A binder for the flavodoxin-like fold domain-containing protein from Sutterella sp. faces a chemically mixed surface. An exposed strand offers backbone hydrogen bonds, leucines and aromatic rings offer nonpolar contact, and acidic and basic side chains lie among them. The problem is to cover the greasy parts without stranding polar groups or crowding similar charges together.

The target sequence is: MLSGRYTVEKHFPVRLRASKNDFNDWNLMPQILFVQSTPPTTNTRDEHGTIARKMARKLKEAVRGRGAHVVDRDIATRPPCLVDAYWKDAARRHAAERTAAQKSRLRESDELVDEVLLSDVIVVTCPEYGYGTPAPLNAWLDNLVRPGCTYTVNERNPDVVYGLLHNKKVVVLMSGEDEKQDKAGEAIRKRFSDLGVRNFELVKMKLAPQDDPDIRQQKWDQTQNRILTVAKGIQSRWGRAA

The starting design, a 76-residue minibinder with one strand and three helices, is: MSIELDIDPGFDSPEEVFLALVGAVLERDSPDGLEQVDALIEFFLGHGADERWLKVQRIRFTRESAARRAARRRRR

Computed backbone of the complex, before any changes:
């Protein structure tokens, strides 16, 4: 690990100190990526997907009003390509040594990785269908597993492997059945944890099939309040007073 | 450019060190800030940091530097 004193290039005498206490507080305007893994809002038969999109809209409005730069990625309508053995071989090759065909194969993954690396917060909508992560979201997550970009490949210290997304927050917005264990949320947390994310928050609106409209409205009101709290937390973590 | 780097122990990765140094460049707000960041990028390429990751941080620096300048102009 780098520590101590170094001299870099001769041009202007400049002294810079890297202190653990000063790390990561330089953004005035956070960038927030919204990853939509739920079906279009016109599908009334998908109540949980509709609610997850509504939660995302509410959070997006709240953070835009606070100066965040919002970027959208819809993977329900345009799912990423599946990762295969050819993709994995290309991703593991040093970038300077890739063939034109390998570079082309990785182009979509490069875009998705760039969006994540540029973002301070990643918000993922996820409908709860009971048995884990939806296929489009799995494809998106697979495209993020890039050696050197999202986790280390240190040739000098091959025993040292760590994720590179450690300074990012992930928020999962989910609607699902009351009392069900959250296998999808747990899976998403694990996938991001493998890439170094330590700041993970799940906001789930729990609905029972028997909930009447008043109880549903009450649960939405509570969820809406939770979303506003998340927005405030983003502002105080990544926003700076002018 | 001659940049003296004083790097405290205890960082978990070279990427954390890079981000702390870029933060210091932003706080100095000198006209040479981007040139300093480019020098840091070359240094960290030599110490195992990923080129794509570094390019993304360069974009983030440029965006944040511009936002800080805009905020100062509004206060005048």
């Amino acid at each position: 690990m780098l520590s101590g004193r170094y001299t870099v290039e001769k041009h202007f005498p400049v002294r810079l100190r890297a202190s653990k206490n000063d790390f990561n507080d330089w953004n005035l305007m956070p960038q927030i990526l919204f990853v939509q893994s739920t079906p279009p809002t016109t599908n009334t038969r998908d109540e949980h997907g509709t609610i997850a999109r509504k939660m995302a809209r509410k959070l997006k409005e709240a953070v835009r009003g606070r100066g965040a730069h919002v970027v959208d990625r819809d993977i329900a309508t345009r799912p990423p390509c599946l990762v295969d053995a050819y993709w994995k071989d290309a991703a593991r090759r040093h970038a300077a040594e890739r063939t034109a065909a390998q570079k082309s194969r990785l182009r979509e993954s490069d875009e998705l990785v760039d969006e994540v690396l540029l973002s301070d917060v990643i918000v993922v909508t996820c409908p709860e269908y009971g048995y884990g992560t939806p296929a489009p979201l799995n494809a998106w997550l697979d495209n993020l597993v890039r050696p050197g970009c999202t986790y280390t490949v240190n040739e000098r210290n091959p025993d040292v492997v760590y994720g590179l997304l450690h300074n990012k927050k992930v928020v999962v917005l989910m609607s699902g059945e009351d009392e069900k264990q959250d296998k999808a949320g747990e899976a998403i947390r694990k996938r991001f944890s493998d890439l170094g994310v330590r700041n993970f928050e799940l906001v789930k609106m729990k609905l029972a099939p028997q909930d009447d409209p008043d109880i549903r409205q009450q649960k939405w009101d509570q969820t809406q309040n939770r979303i506003l709290t998340v927005a405030k937390g983003i502002q105080s973590r990544w926003g700076r007073a002018a | 450019m001659s940049i003296e780097l004083d790097i405290d122990p205890g960082f978990d990765s070279p990427e954390e060190v890079f981000l702390a140094l870029v933060g210091a460049v932003l706080e100095r707000d000198s006209p040479d800030g981007l040139e300093q960041v480019d020098a840091l990028i070359e240094f960290f390429l030599g110490h195992g940091a990923d080129e794509r990751w570094l390019k993304v941080q360069r974009i983030r620096f440029t965006r944040e530097s511009a936002a800080r300048r805009a905020a100062r102009r509004r206060r005048r």

Every structure and outcome here reflects how a computer model sees the interface, and none comes from an experiment. Each step mutates the binder and compares the result with the parent sequence, the best design up to that point.

## Step 1: G46A

Binder G46 lies in the second helix and has no consistent contact with the target. G46A is predicted to be tolerated, with no gain, and the parent sequence stays. Alanine makes no contact either. It generally suits a helix better than glycine, but that brings no evident benefit here.

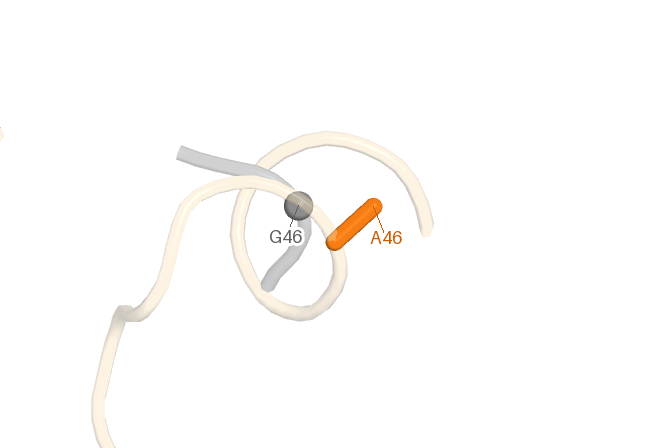
G46A, with the old side chain in gray and the new in orange; target residues, blue in these close-ups, are too distant to be drawn. The close-ups each come from a single predicted structure, whose polar contacts are dashed; the description keeps to bonds found in a majority of the models.

## Step 2: R60K

In the third helix, binder R60 rests against target W26 and L118 and forms a salt bridge with target D120. The lysine variant comes out level in the prediction and is not kept. K60 preserves all these interactions, which suggests that a long aliphatic stem with a positive tip is sufficient.

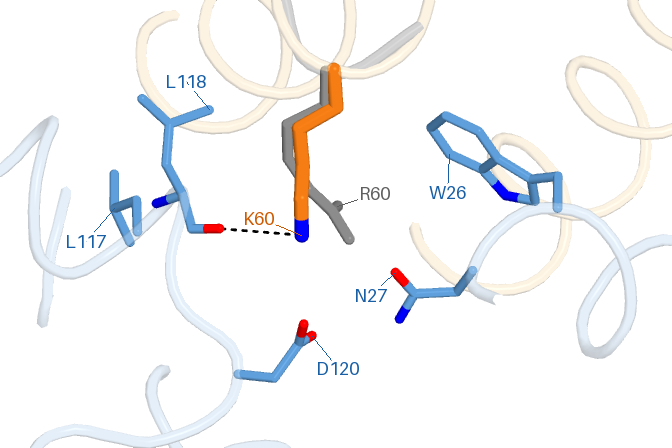
R60K beside target W26, N27, L117, L118 and D120.

## Step 3: G46E

G46E places a charge at the noncontacting glycine of the second helix. The computed effect is neutral, so glycine remains. Like alanine, glutamate finds no steady partner, probably because this position lies outside the interface.

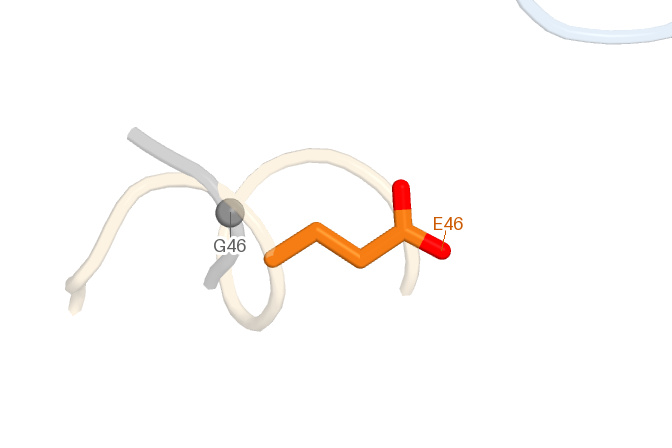
G46E, with no target residue near enough to draw.

## Step 4: Q36P

Binder Q36, in the second helix, leans on target V14. Proline is predicted to be tolerated but offers no advantage, and it is dropped. The V14 contact disappears, as does one between binder D32 and target F12, so both appear dispensable.

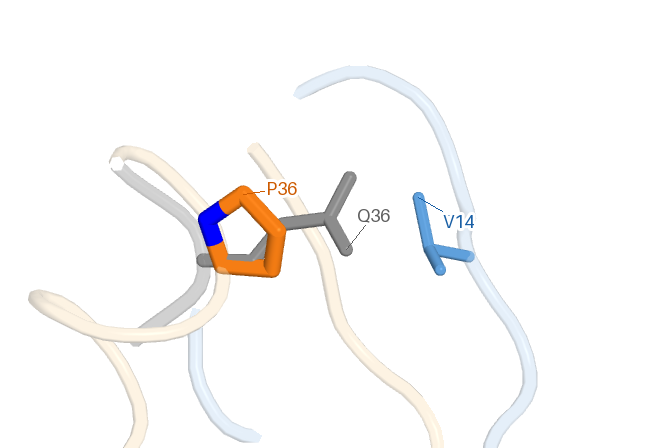
Q36P next to target V14.

## Step 5: G23Q

Binder G23, in the first helix, only grazes target W26. G23Q is computed to be favorable and enters the parent sequence. The glutamine lies against target F23 and hydrogen-bonds to the backbone of target D22 and N24. It probably helps by reaching across space that glycine leaves empty, although some contacts elsewhere are lost.

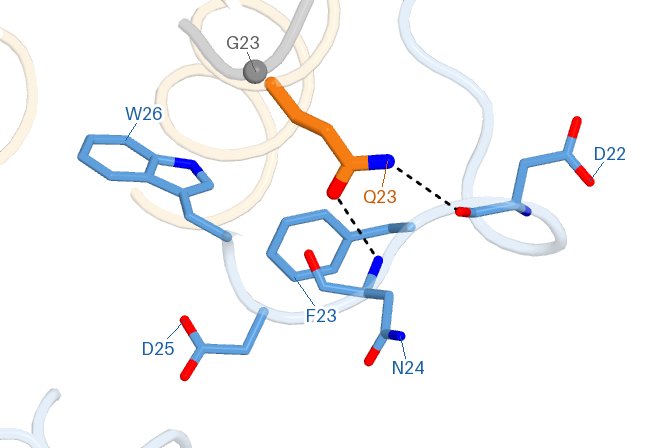
G23Q with target D22, F23, N24, D25 and W26.

## Step 6: D50S

In the loop before the third helix, binder D50 touches target G148. The serine variant is a better predicted binder and becomes the parent sequence. S50 keeps that contact, while binder E16 gains a salt bridge with target R198 and a contact with target H166. Removing a negative charge near the target's acidic D110 and D114 may help. Binder Q23 loses its backbone hydrogen bonds, so the improved design does not depend on them.

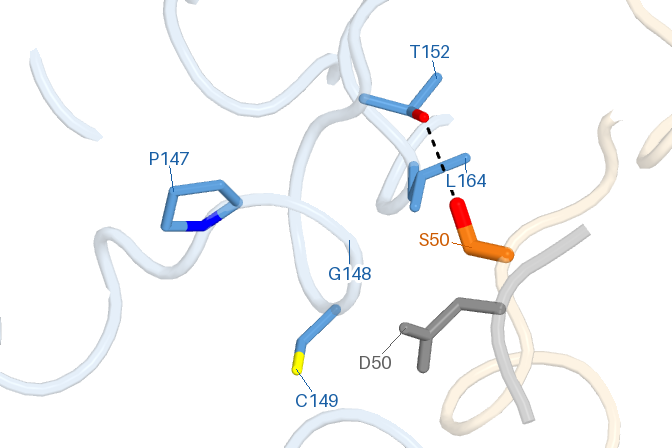
D50S among target P147, G148, C149, T152 and L164.

## Step 7: P9D

Binder P9, in the loop after the strand, brushes target S3. With aspartate there, the design is expected to bind about as well as before, and proline is retained. D9 hydrogen-bonds to target S3, but binder R52 loses its salt bridge with target D110. An exposed hydrogen bond may add little, since water can satisfy the same groups.

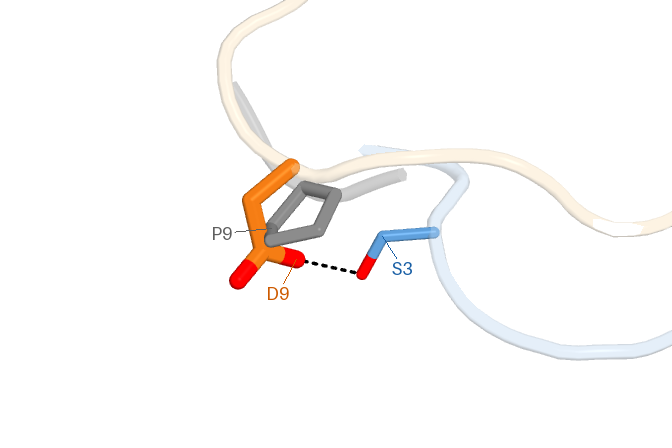
P9D near target S3.

## Step 8: D8E+H47E

Binder D8, just past the strand, forms a salt bridge with target R17, pairs with the backbone of target A18 and touches target S19. Binder H47, in the second helix, contacts target L2. The double mutant comes out ahead in the prediction, and both mutations are carried forward.

E8 keeps the aspartate's interactions and adds a hydrogen bond to target S19, while E47 has no lasting contact. Glutamate's extra reach at position 8 is a plausible cause, but neither mutation is tested alone.

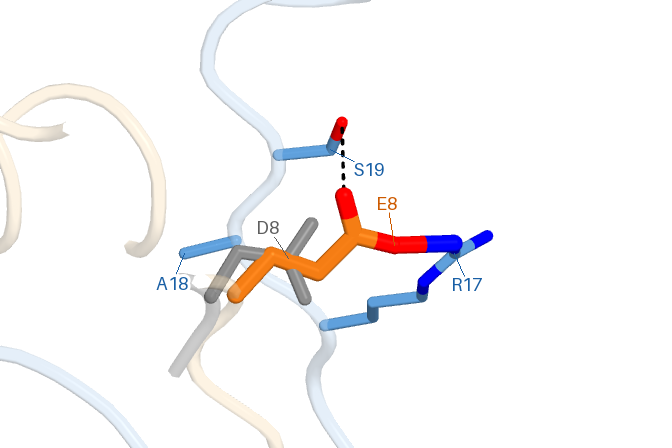
D8E with target R17, A18 and S19.

## Step 9: D12N

Binder D12, in the loop before the first helix, forms salt bridges with target K20 and R198. D12N makes no clear difference to predicted binding and is not adopted at this step. The uncharged asparagine only skims target M1 and K20, and binder E16 also loses its bridge to K20. These ion pairs may barely repay the cost of shedding water.

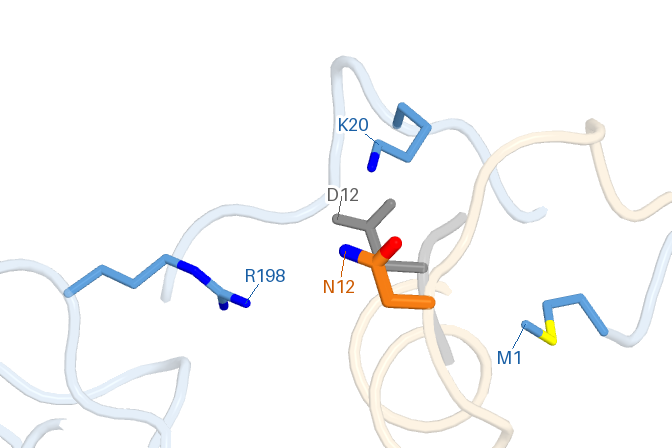
D12N near target M1, K20 and R198.

## Step 10: D12N+A24D+V56A

Binder D12 still pairs with target K20 and R198. Binder A24, in the first helix, lightly touches target L16 and R17, and binder V56, in the third, sits against target L117 and L118. The combination is predicted to be advantageous, and all three mutations join the parent sequence.

D24 lies against target L16 and hydrogen-bonds to the backbone of target R17, and binder E4 gains a salt bridge with target R15. A56 retains only the contact with target L117, and N12 again gives up its salt bridges. Since D12N alone is neutral, the gain probably involves A24D or V56A, but their effects cannot be separated.

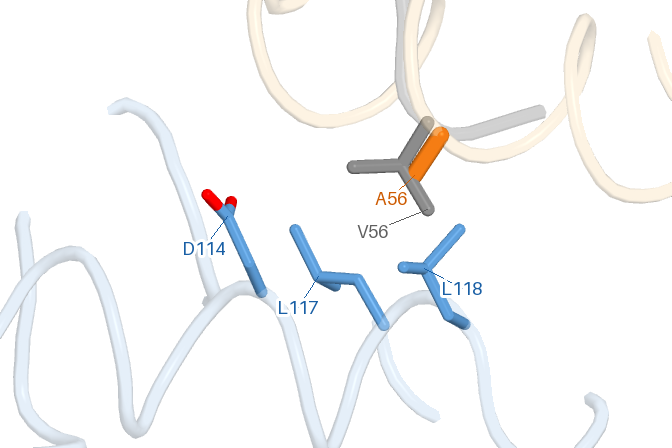
V56A facing target D114, L117 and L118.

## Step 11: S2G

At the start of the strand, binder S2 contacts target K10 and hydrogen-bonds to the backbone of target H11. Glycine is computed to be neither favorable nor unfavorable, and serine stays. G2 has only glancing contacts, while binder I3, E35 and Q36 now meet target F12. This end of the interface seems able to rearrange at little cost.

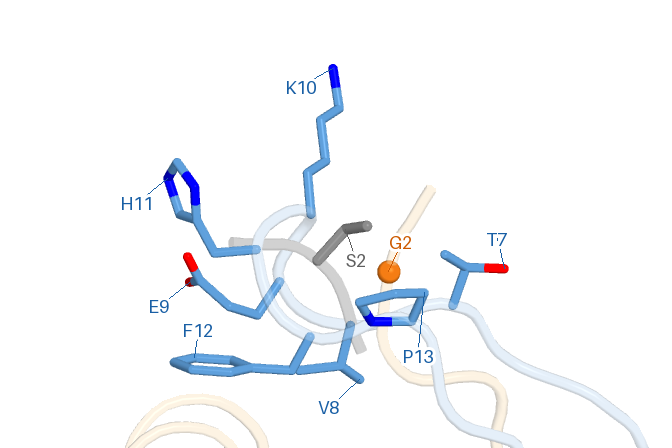
S2G alongside target residues T7 to P13.

## Step 12: R28Q

Binder R28, in the first helix, hydrogen-bonds to the backbone of target R15 and touches target L16. The glutamine variant ties with the parent sequence in the prediction and is set aside. Q28 keeps the hydrogen bond but loses the L16 contact, suggesting that arginine's charge and length are not required.

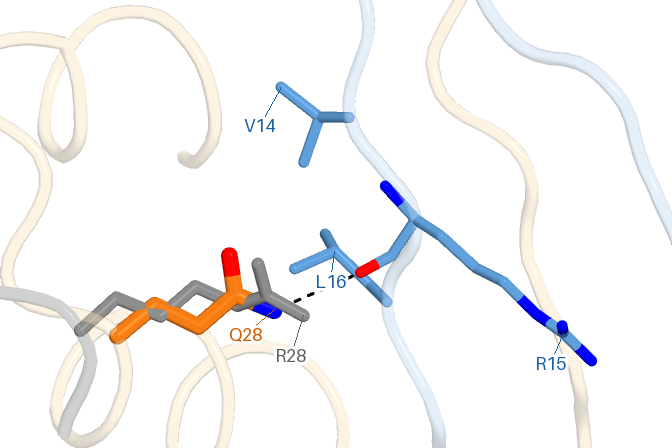
R28Q beside target V14, R15 and L16.

## Step 13: A71L

Late in the third helix, binder A71 makes marginal contact with target L28. A71L is an equally good predicted binder, so the parent sequence is unchanged. Leucine settles against target L28 and W238, while binder E4 loses its salt bridge with target R15. The added nonpolar contact may be too peripheral to matter, or may be offset by losses elsewhere.

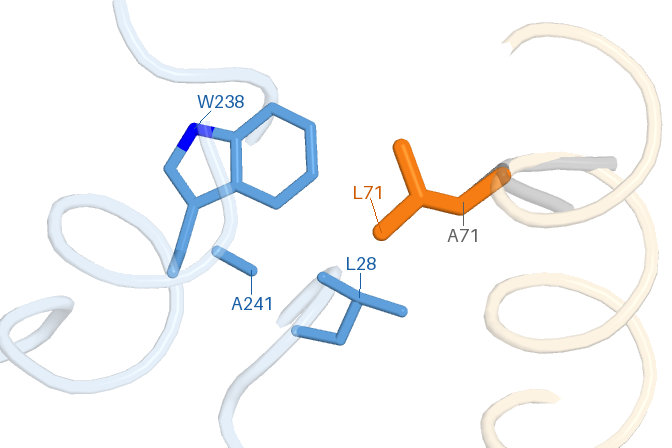
A71L with target L28, W238 and A241.

## Step 14: S13T

Binder S13, just before the first helix, rests on target Y162. Threonine leaves expected binding much the same and is not taken up. It touches the same tyrosine, so the extra methyl group apparently fits without contributing much.

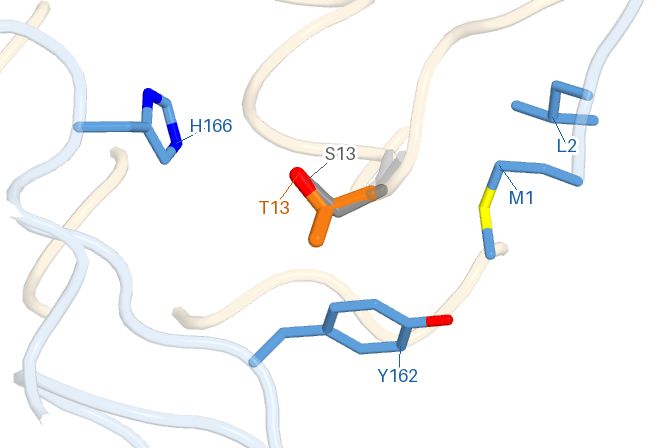
S13T near target M1, L2, Y162 and H166.

## Step 15: I7L+S50W+Q57F

Binder I7, in the strand, contacts target Y6 and A18. Binder S50 touches target G148 and now hydrogen-bonds to its backbone, while binder Q57, in the third helix, grazes target L117 and N167. This variant is a much poorer predicted binder and is discarded.

L7 keeps the isoleucine's partners and adds target S3 and a backbone bond to target G4. W50 leaves target G148 for L164, and F57 reaches target W26 and W238. The bulky rings may disturb the fit despite their new contacts, but no single mutation can be blamed.

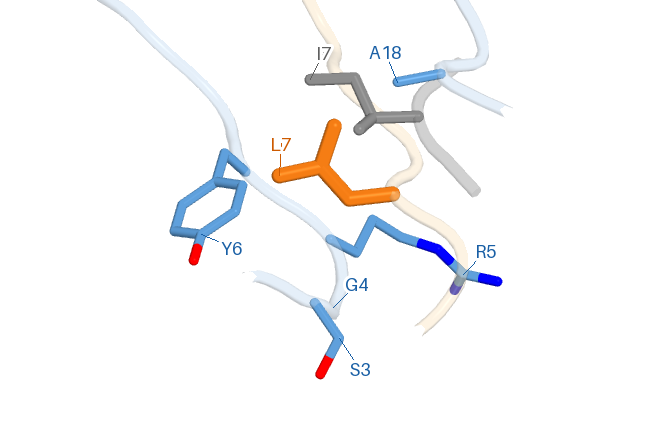
I7L with target S3, G4, R5, Y6 and A18.

## Step 16: D24E+R60P

Binder D24 touches target L16 and bonds to the backbone of target R17. Binder R60 lies against target W26 and L118 and pairs with target D120, though it is also near the positive target K168. Together the mutations are predicted to be severely damaging, and neither is kept.

E24 still touches L16 but loses the hydrogen bond and approaches the negative target D22. P60 keeps only the W26 contact. Unlike lysine, proline cannot pair with D120, and it may also kink the helix. Either mutation, or both, could explain the decline.

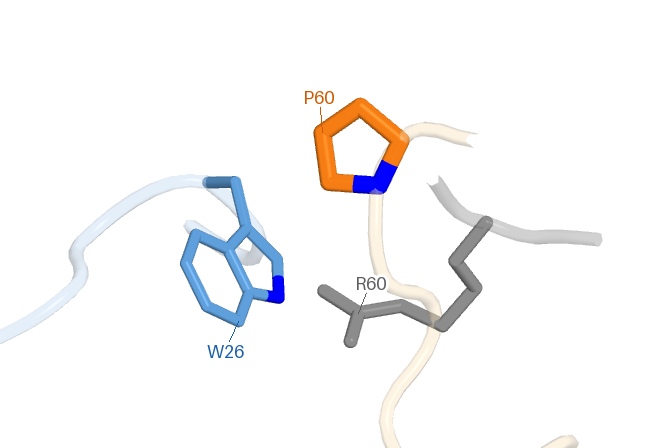
R60P beside target W26, with the old binder laid onto the new pose.

## Step 17: E8P+Q36F+F61Y

Binder E8 forms a salt bridge with target R17 and hydrogen bonds with target A18, S19 and K20. Binder Q36 now only skims target V14 and L16, and binder F61, in the third helix, brushes target W26. The trio comes out even in the prediction, leaving the parent sequence in place.

P8 merely touches target A18, F36 rests on target V14, and Y61 remains marginal. Binder D6 picks up a salt bridge to target R17, which may compensate for the loss of E8's polar interactions.

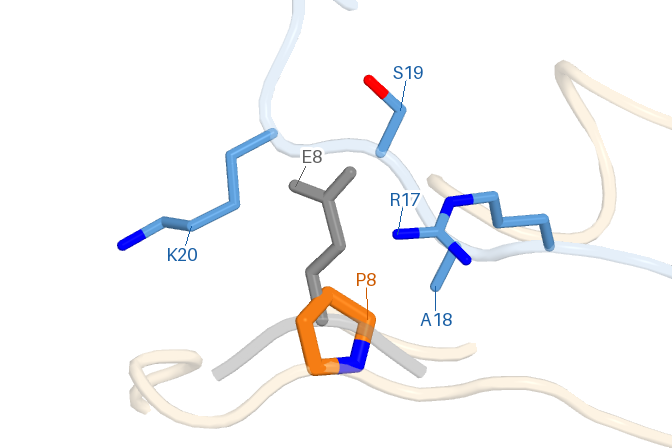
E8P with target R17, A18, S19 and K20.

## Step 18: E15R+E47L+R68I

Binder E15, in the first helix, contacts target L164. Binder E47 has no regular partner, and binder R68, in the third helix, lies against target L28. The variant is expected to be a far weaker binder and is rejected. It cannot be placed reliably on the target, so there are no new contacts to explain the result or to single out a mutation.

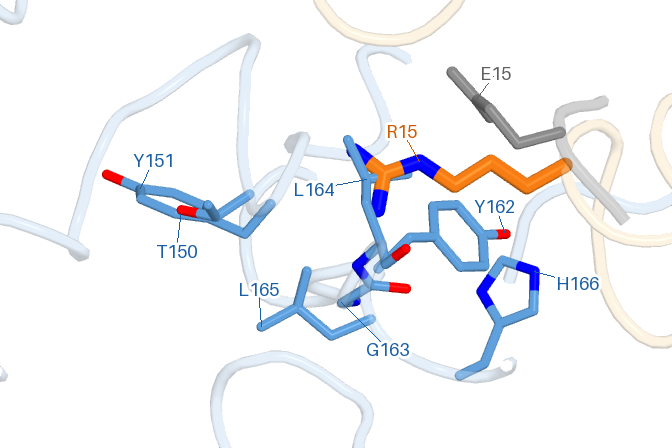
E15R near target Y162, L164 and H166, with the variant laid onto the earlier design's pose.

## What this target wants

The best design comes from step 10 and carries D8E+D12N+G23Q+A24D+H47E+D50S+V56A. It is a far better predicted binder than the starting design, and its interface is modelled with confidence.

Its sequence is: MSIELDIEPGFNSPEEVFLALVQDVLERDSPDGLEQVDALIEFFLGEGASERWLKAQRIRFTRESAARRAARRRRR

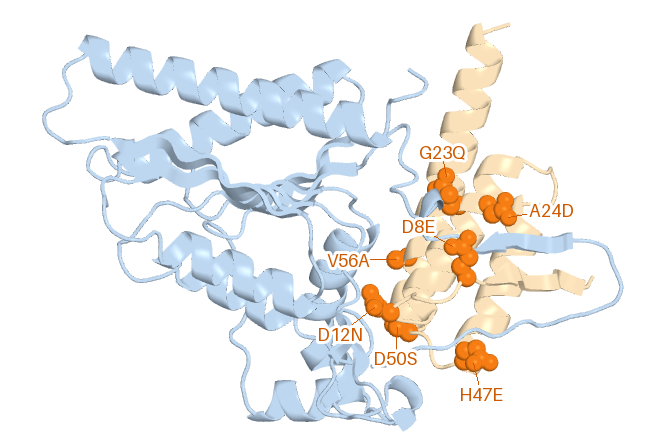
The final complex, with the target in pale blue, the binder in pale orange and side chains that differ from the start as orange spheres.

The predictions favor a binder strand whose backbone, at positions 4 to 8, pairs with target V14, L16 and A18. Acidic binder side chains at 4, 6 and 8 meet target R15 and R17, though the one at 8 may be replaceable. Nonpolar binder I3, L5, L21, V25 and L40 gather around target L16, and binder L26 covers target W26.

In the first helix, the favored design has glutamine at 23, reaching target D22 and W26, and a short acid at 24, bonding to the target's backbone. Binder E16 pairs with target R198. Position 50 does better with small, neutral serine than with aspartate.

Along the third helix, binder R52 answers target D110 and D114, while binder R60 and R63 answer target D120. Lysine serves equally at 60. Binder A56 and I59 supply nonpolar contact with target L117 and L118, and binder E64 bonds to the backbone of target L28.

The predictions give little reward for the single mutations tried at 2, 9, 13, 28, 36, 46 and 71. They argue against large aromatics at 50 and 57 alongside I7L, proline at 60 alongside a longer acid at 24, and E15R+E47L+R68I. Each of those warnings applies to the combination, since none of its mutations is tested alone.